# Side-chain edits in a minibinder against HU-beta

A phenylalanine midway along a largely hydrophobic helix is the most distinctive residue of the site examined on HU-beta, a DNA-binding protein from the Terrabacteria group. All structures and binding outcomes described here came from computational prediction, not from measurement.

Target sequence: MTKKELSEKLSVEFGSTKSEAEKMINFIFEEMTDALVKKDEVSIAGFGKFVTSERAARDGVNPATGAKIKIPATTVAKFKVAKQLKDAVAK

Starting binder, 83 residues: SSSSSSSSVILAFIELLMEFMLNLIANKKAKIKSIRTAIRIIRRFIRYLRRKARRNPRAARLLRQAQRNLRRARRQARRKAAQ

The predicted pose of the binder on its target:
């Protein structure tokens, strides 16, 4: 299911335009993105939790040259599936 | 295949969005444009929830929550506009 398809379903349900429905969906994802950028969590009861994880800086090698390189610390986004959603998918 | 369960799903979706918008309204660093967008969305939710509230107690509860959040969001937008 694409964002466009979800917008169409939502517009029918609310009696809104497709553009208004798409703005509501975009608002959700923009707010979630802003929270994760600040390293806050986004919890959706019964669905799951979006979190950030820190990955430490480490030493590595350039696979093309064999040269030693520094791999910098980074933050990654993760999704932790709620049990209710896991059970629904697994049946 | 999906008639009455569509209403239940939409109410759950509204409840989740209201939670996000409540957090936004409480955030001192929220941008005024984000709060104004939340106001428009809450007003759309209120319109939908009014249609459902007579027959659905969950919709009636969410309607009251949406009205409270709308008042709160309008106050926050006025404060930020006065800065």
């Amino acid at each position: 299911m694409t964002k466009k398809e979800l917008s169409e379903k939502l517009s029918v349900e609310f009696g809104s335009t497709k553009s208004e429905a798409e703005k509501m969906i975009n608002f959700i994802f923009e707010e979630m993105t802003d929270a994760l950028v600040k390293k806050d969590e986004v919890s959706i009861a019964g669905f799951g939790k979006f979190v950030t994880s820190e990955r430490a800086a480490r030493d590595g090698v350039n696979p093309a040259t064999g040269a030693k390189i520094k791999i910098p610390a980074t933050t990654v986004a993760k999704f932790k599936v709620a049990k209710q959603l896991k059970d629904a998918v697994a049946k | 295949s999906s008639s009455s369960s569509s209403s239940s799903v939409i109410l759950a979706f509204i409840e989740l969005l209201m939670e996000f918008m409540l957090n936004l309204i409480a955030n001192k660093k929220a941008k005024i444009k984000s709060i104004r967008t939340a106001i428009r969305i809450i007003r759309r939710f209120i319109r939908y929830l009014r249609r459902k509230a007579r027959r659905n107690p969950r919709a009636a509860r969410l309607l009251r929550q949406a009205q409270r959040n709308l008042r709160r969001a309008r106050r926050q937008a006025r404060r930020k506009a006065a800065q």

A script chose the edits, all of them in the binder. Each candidate was built from and compared with the parent, meaning the best design up to that point. The starting binder could not be placed reliably on the target.

## The binder's helices and connecting loop

The first candidate combined I10→L and F20→V in helix 1 with F45→V in helix 2, none of which had assignable contacts. The set was predicted to be neutral for binding and was not kept. One isomer swap and two smaller hydrophobic side chains left the placement uncertain.

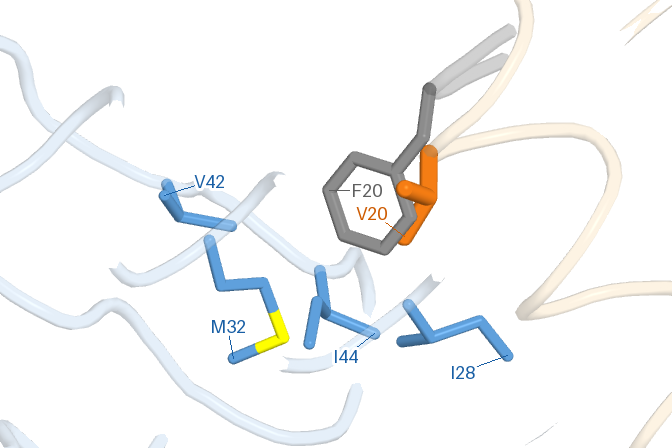
F20→V near target I28, M32, V42 and I44, with the old side chain gray, the new one orange and target residues blue, as in all close-ups. In every panel, a dashed line is a polar contact in that particular model; the text follows the consensus of the predictions, so the two can differ.

R44→Y replaced a cation with an aromatic ring in helix 2, where the arginine had no known partner. Modelled target engagement was comparable to the parent's, and the edit was dropped. The tyrosine brought no dependable docking.

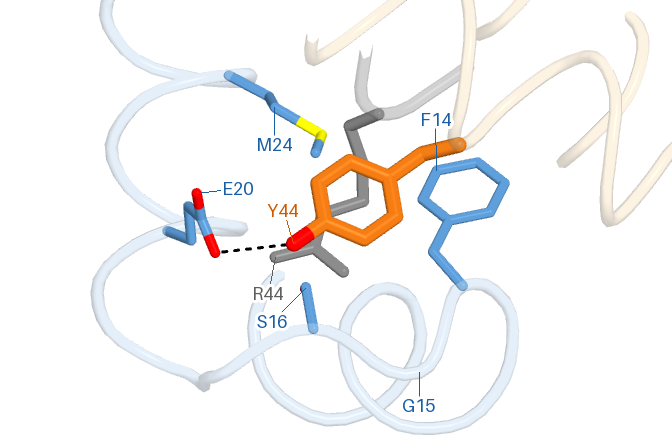
R44→Y near target F14, G15, S16, E20 and M24.

I10→K put a charge in helix 1, in place of an isoleucine whose contacts were undefined. With this edit, predicted binding came out weaker, and the parent stayed. Lysine may have disrupted a hydrophobic face that leucine had preserved, although no reliable structure supported that inference.

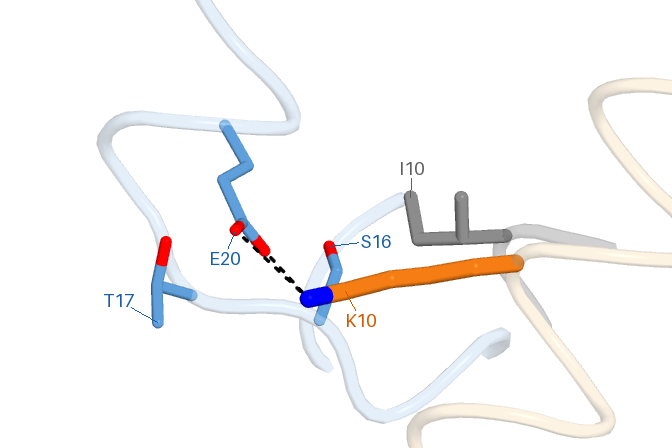
I10→K near target S16, T17 and E20, with the old binder laid onto the new pose.

The next candidate joined N27→L in the loop to T37→I and R51→Q in helix 2, again without known contacts. Together the edits hurt predicted binding and were discarded. They added hydrophobic surface and removed a charge, but the unresolved complex pointed to no single cause.

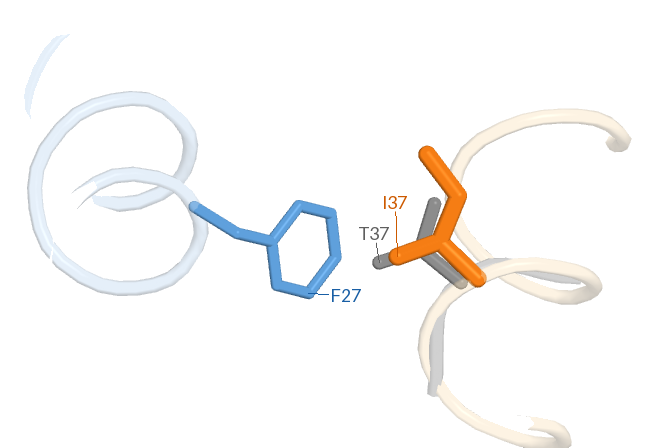
T37→I near target F27, with the old binder laid onto the new pose.

N27→G removed the side chain of that loop asparagine, which had no established partner. Computed binding was essentially unaffected, and the edit was not retained. Any added backbone freedom failed to settle the binder on the target.

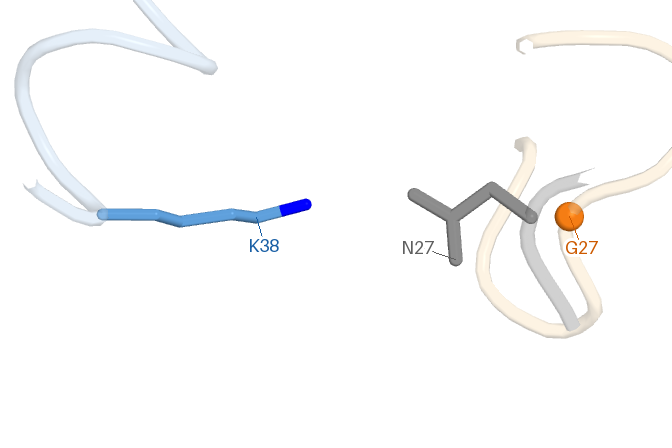
N27→G near target K38.

L17→F in helix 1 was tested with T37→V and Y48→F in helix 2, where the old contacts were likewise unknown. The combination seemed not to matter for predicted binding and was set aside. Adding a ring and removing two hydroxyls still gave no trustworthy placement.

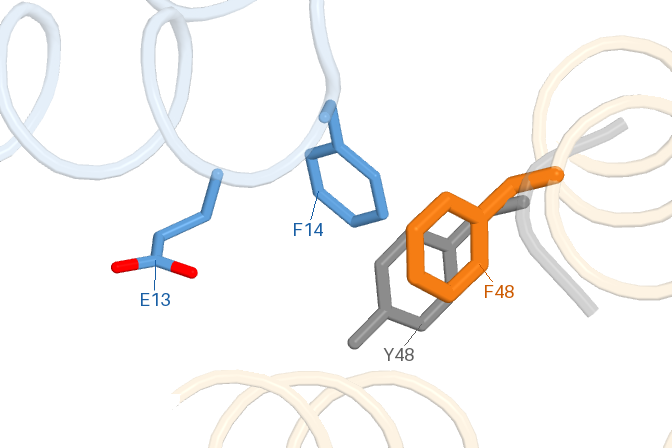
Y48→F near target E13 and F14.

## Helix 2 and the surface around target M24 and F27

I41→Y exchanged a branched aliphatic residue in helix 2, with no assignable contacts, for an aromatic one. It was a predicted winner for binding and became the parent. The complex was now well defined, with binder Y41 against target M24 and F27. A broad ring suits methionine and phenylalanine neighbours and may have helped fix the orientation of this design.

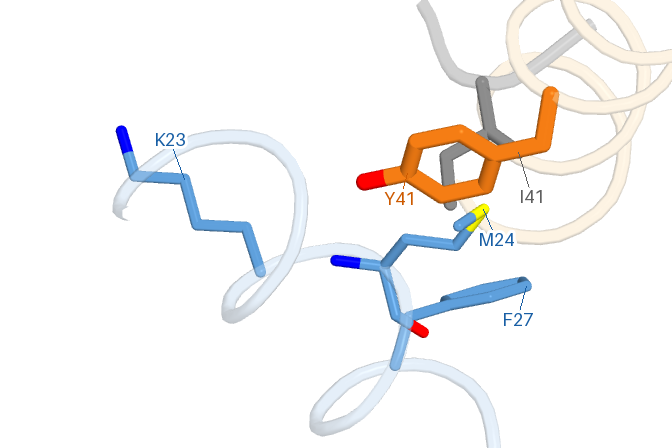
I41→Y near target K23, M24 and F27.

F13→S, T37→F and R44→K came next. Binder F13, in helix 1, had rested on target L6 and L10; in helix 2, T37 had met target F27 and R44 had grazed target S16. Predicted engagement was greatly reduced, and the candidate was rejected. The binder lost its defined placement. Stripping a ring from a leucine patch was a plausible cause, as was crowding at position 37, but the edits were not separated.

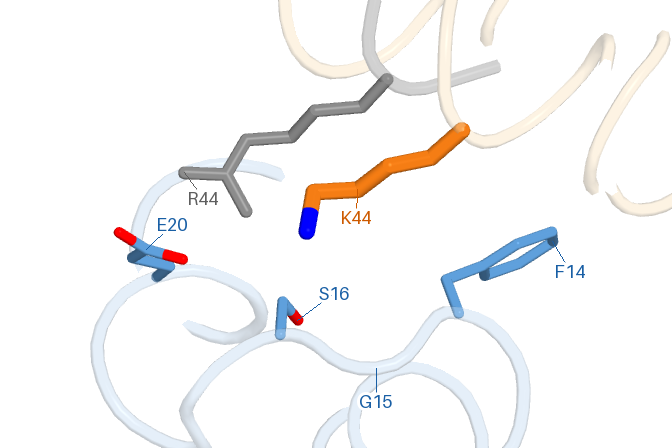
R44→K near target F14, G15, S16 and E20.

S34→N, R44→H and K52→N all lay in helix 2. Binder S34 had hydrogen-bonded to target E31, while R44 and K52 had only brushed target S16 and E13, respectively. With these edits, modelled binding came out about equal, and the parent stayed. Neither asparagine held a lasting contact, but binder H44 lay against target M24 and binder F13 reached target F14. The gains may have offset the losses, or all may have been minor.

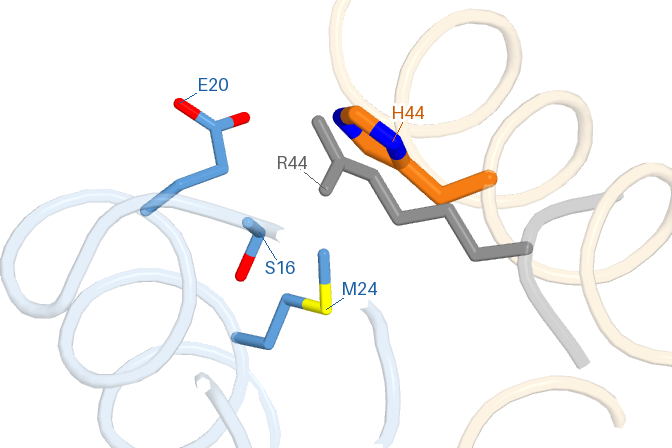
R44→H near target S16, E20 and M24.

## The target's strand edge and adjoining residues

L16→F, E19→S and N23→Q altered helix 1. Binder L16 had touched target I44 and F47, E19 had leaned on target A45, and N23 had hydrogen-bonded to the backbone of target S43. The set helped predicted binding and was carried forward. Binder F16 kept the leucine's partners, S19 hydrogen-bonded to the backbone of target A45, and Q23 retained the backbone bond while settling against target V42 and S43. A larger hydrophobic group beside polar groups matched to the backbone probably suited this edge, though this candidate could not apportion credit.

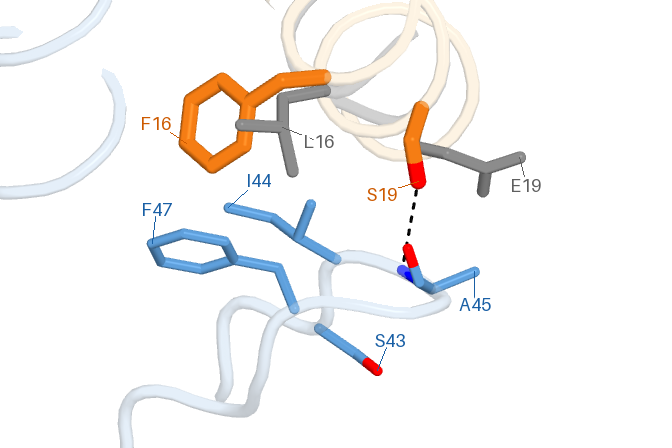
L16→F and E19→S near target S43, I44, A45 and F47.

K29→R changed a loop lysine that had no persistent target contact. Predicted binding was about unaffected, and the edit was not adopted. Binder R29 did form a salt bridge with target D40, but such pairs at an exposed rim often gain little over contact with water.

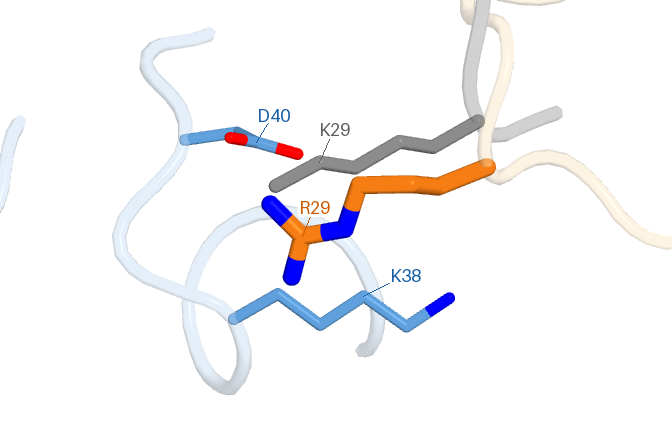
K29→R near target K38 and D40.

## The face from target F14 to I28

L17→A shortened a helix 1 side chain that had lain against target M24 and I28. The edit appeared to help predicted binding greatly and entered the parent. Binder A17 touched only target I28, while binder F13 gained target M24 and I25, and binder V9 reached target M1. Binder F20 lost target I28, Q23 lost target V42, and Y48 lost a hydrogen bond to target E13. The leucine had probably taken up room that let its neighbours seat better once vacated. Consistent with this, the earlier candidate bearing phenylalanine here had shown no gain.

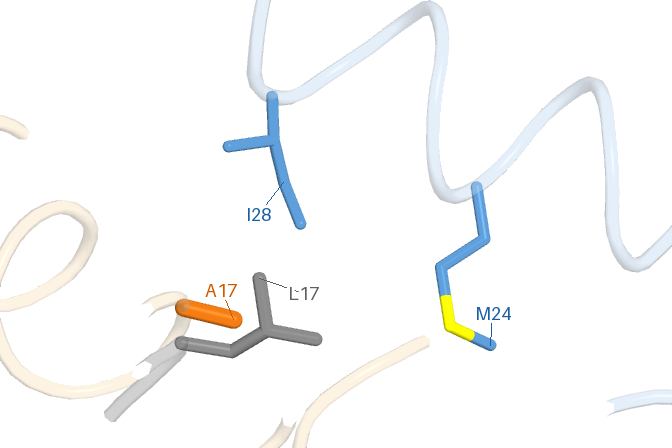
L17→A near target M24 and I28.

S2→P, L24→F and F45→L were combined. Binder S2, in the N-terminal loop, had hydrogen-bonded to target E13; L24, in helix 1, had touched target F27; and F45, in helix 2, had covered target F14 and M24. The candidate was a predicted loser for binding and was dropped. Binder P2 made no stable contact, F24 added target E31, and L45 kept the same partners with a smaller side chain. Binder A17 and M21 lost target I28 and F27, respectively, while F20 regained target I28. The lost hydrogen bond or the shifted packing could have been responsible.

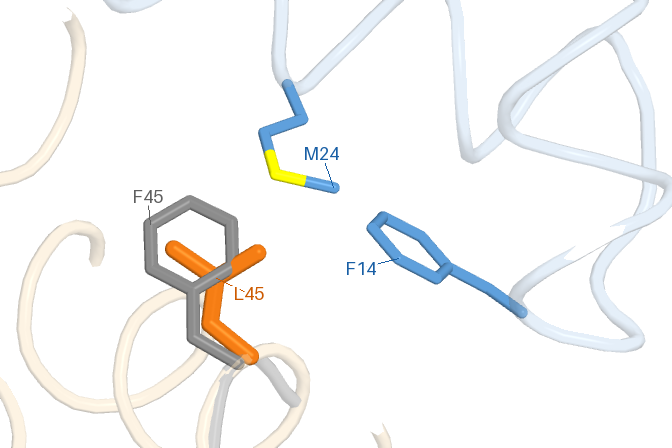
F45→L near target F14 and M24.

M21→L replaced a helix 1 methionine that had nestled against target F27 and I28. Computed engagement was comparable to the parent's, so methionine stayed. Binder L21 only skimmed target F27, while binder R44 picked up target M24. The methionine's longer reach thus seemed dispensable.

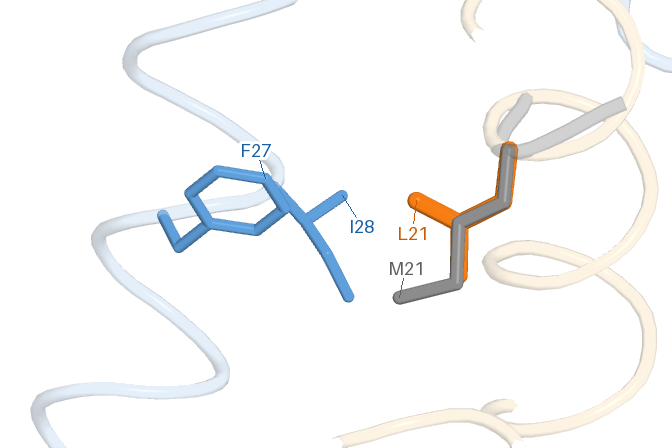
M21→L near target F27 and I28.

Y41→I restored the original helix 2 residue, removing the ring that had rested on target M24 and F27. With this edit, predicted binding came out about equal, and tyrosine was retained. Binder I41 touched the same partners. Binder Q23 gained a hydrogen bond to the backbone of target E41, and S34 met target F27; M21 and A38 lost that ring, and F13 lost target I28. The tyrosine's earlier advantage apparently depended on context: with helix 1 better fitted, either hydrophobic side chain sufficed.

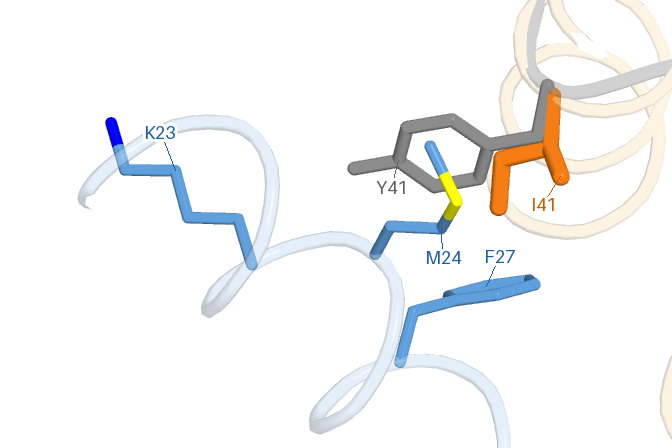
Y41→I near target K23, M24 and F27.

## The two flanks of the site

F20→Y and Q23→M in helix 1 accompanied Y48→K in helix 2. Binder F20 had sat among target E31, M32 and V42, Q23 had hydrogen-bonded to the backbone of target S43, and Y48 had lain over target E13 and F14. The edits hurt predicted binding severely and were rejected.

Binder Y20 added target I28 and I44 and a hydrogen bond to the backbone of target E31. Binder K48 kept the tyrosine's partners, adding a backbone hydrogen bond and a salt bridge to target E13, which also paired with binder K52. However, binder M23 lay on target V42 and S43 without the glutamine's hydrogen bond, I10 lost target K9 and F14, and A17 lost target I28. The new polar contacts may not have repaid their desolvation and the disturbed fit; no edit was isolated.

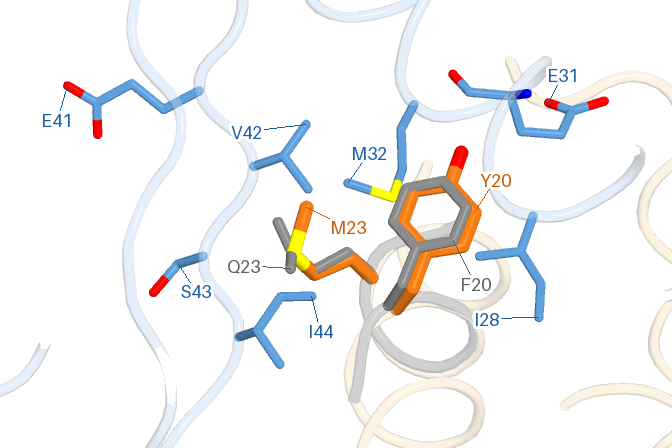
F20→Y and Q23→M near target I28, E31, M32, E41, V42, S43 and I44.

F45→Y added a hydroxyl to the helix 2 ring that had covered target F14 and M24. Modelled binding was diminished, and phenylalanine stayed. Binder Y45 held no lasting contact. Helix 1 contacts also shifted, with binder I10 losing target F14, F13 losing target L10 and M24, and I14 gaining target L10 and E13. The nonpolar patch probably had neither room nor a partner for the hydroxyl.

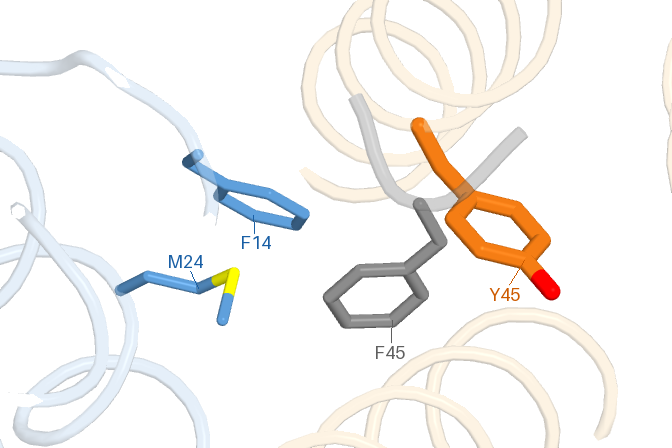
F45→Y near target F14 and M24.

F16→L reverted a helix 1 residue that by now touched target F29, M32, I44 and F47. The edit seemed to hurt predicted binding and was not kept. Binder L16 reached only target I44 and F47, and A17 lost target I28, although F20 and Q23 regained target I28 and V42, respectively. Leucine was probably too small to span the pocket. This single edit supported a contribution from phenylalanine itself, at least in this parent.

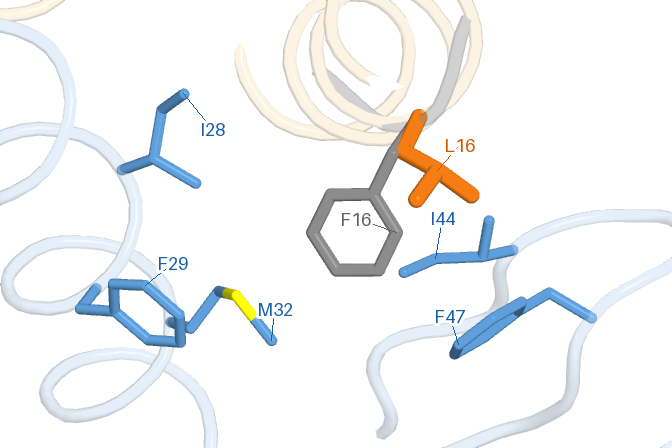
F16→L near target I28, F29, M32, I44 and F47.

## The interface as a whole

The best design carried L16→F, L17→A, E19→S, N23→Q and I41→Y. It was predicted to bind far better than the start, with a confidently modelled interface.

Final binder: SSSSSSSSVILAFIEFAMSFMLQLIANKKAKIKSIRTAIRYIRRFIRYLRRKARRNPRAARLLRQAQRNLRRARRQARRKAAQ

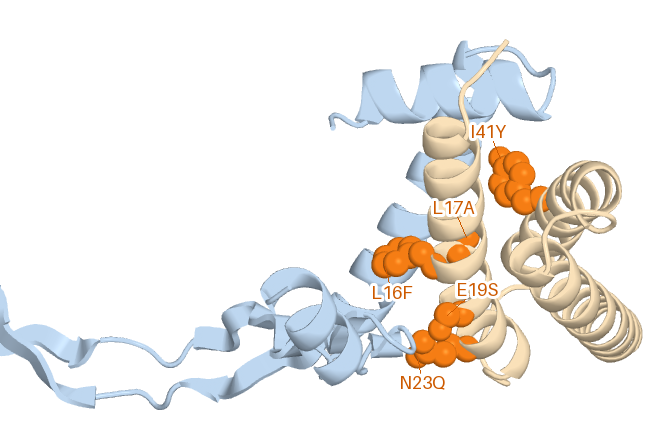
The whole final complex, with the target pale blue, the binder pale orange and side chains that differ from the start as orange spheres.

The predictions favored a broad, closely fitted hydrophobic face. On binder helix 1, they favored phenylalanine at 16 for the pocket of target F29, M32, I44 and F47, and a small residue at 17 opposite target I28. Binder I10, F13 and F20 extended this face from target L6 and F14 to M32 and V42, although the rings were changed only in combination. On helix 2, position 45 preferred phenylalanine to tyrosine against target F14 and M24, while position 41 accepted tyrosine or isoleucine against target M24 and F27 once the rest fitted.

At the strand edge, the favored design placed neutral polar residues at binder 19 and 23, hydrogen-bonded to the backbone of target A45 and S43, though neither was tested alone. The predictions argued against leucine at binder 16 or 17, a hydroxyl at 45 and, less certainly, a charge at 10. They gave no reason to pursue salt bridges at the rim, particularly at the expense of hydrophobic fit.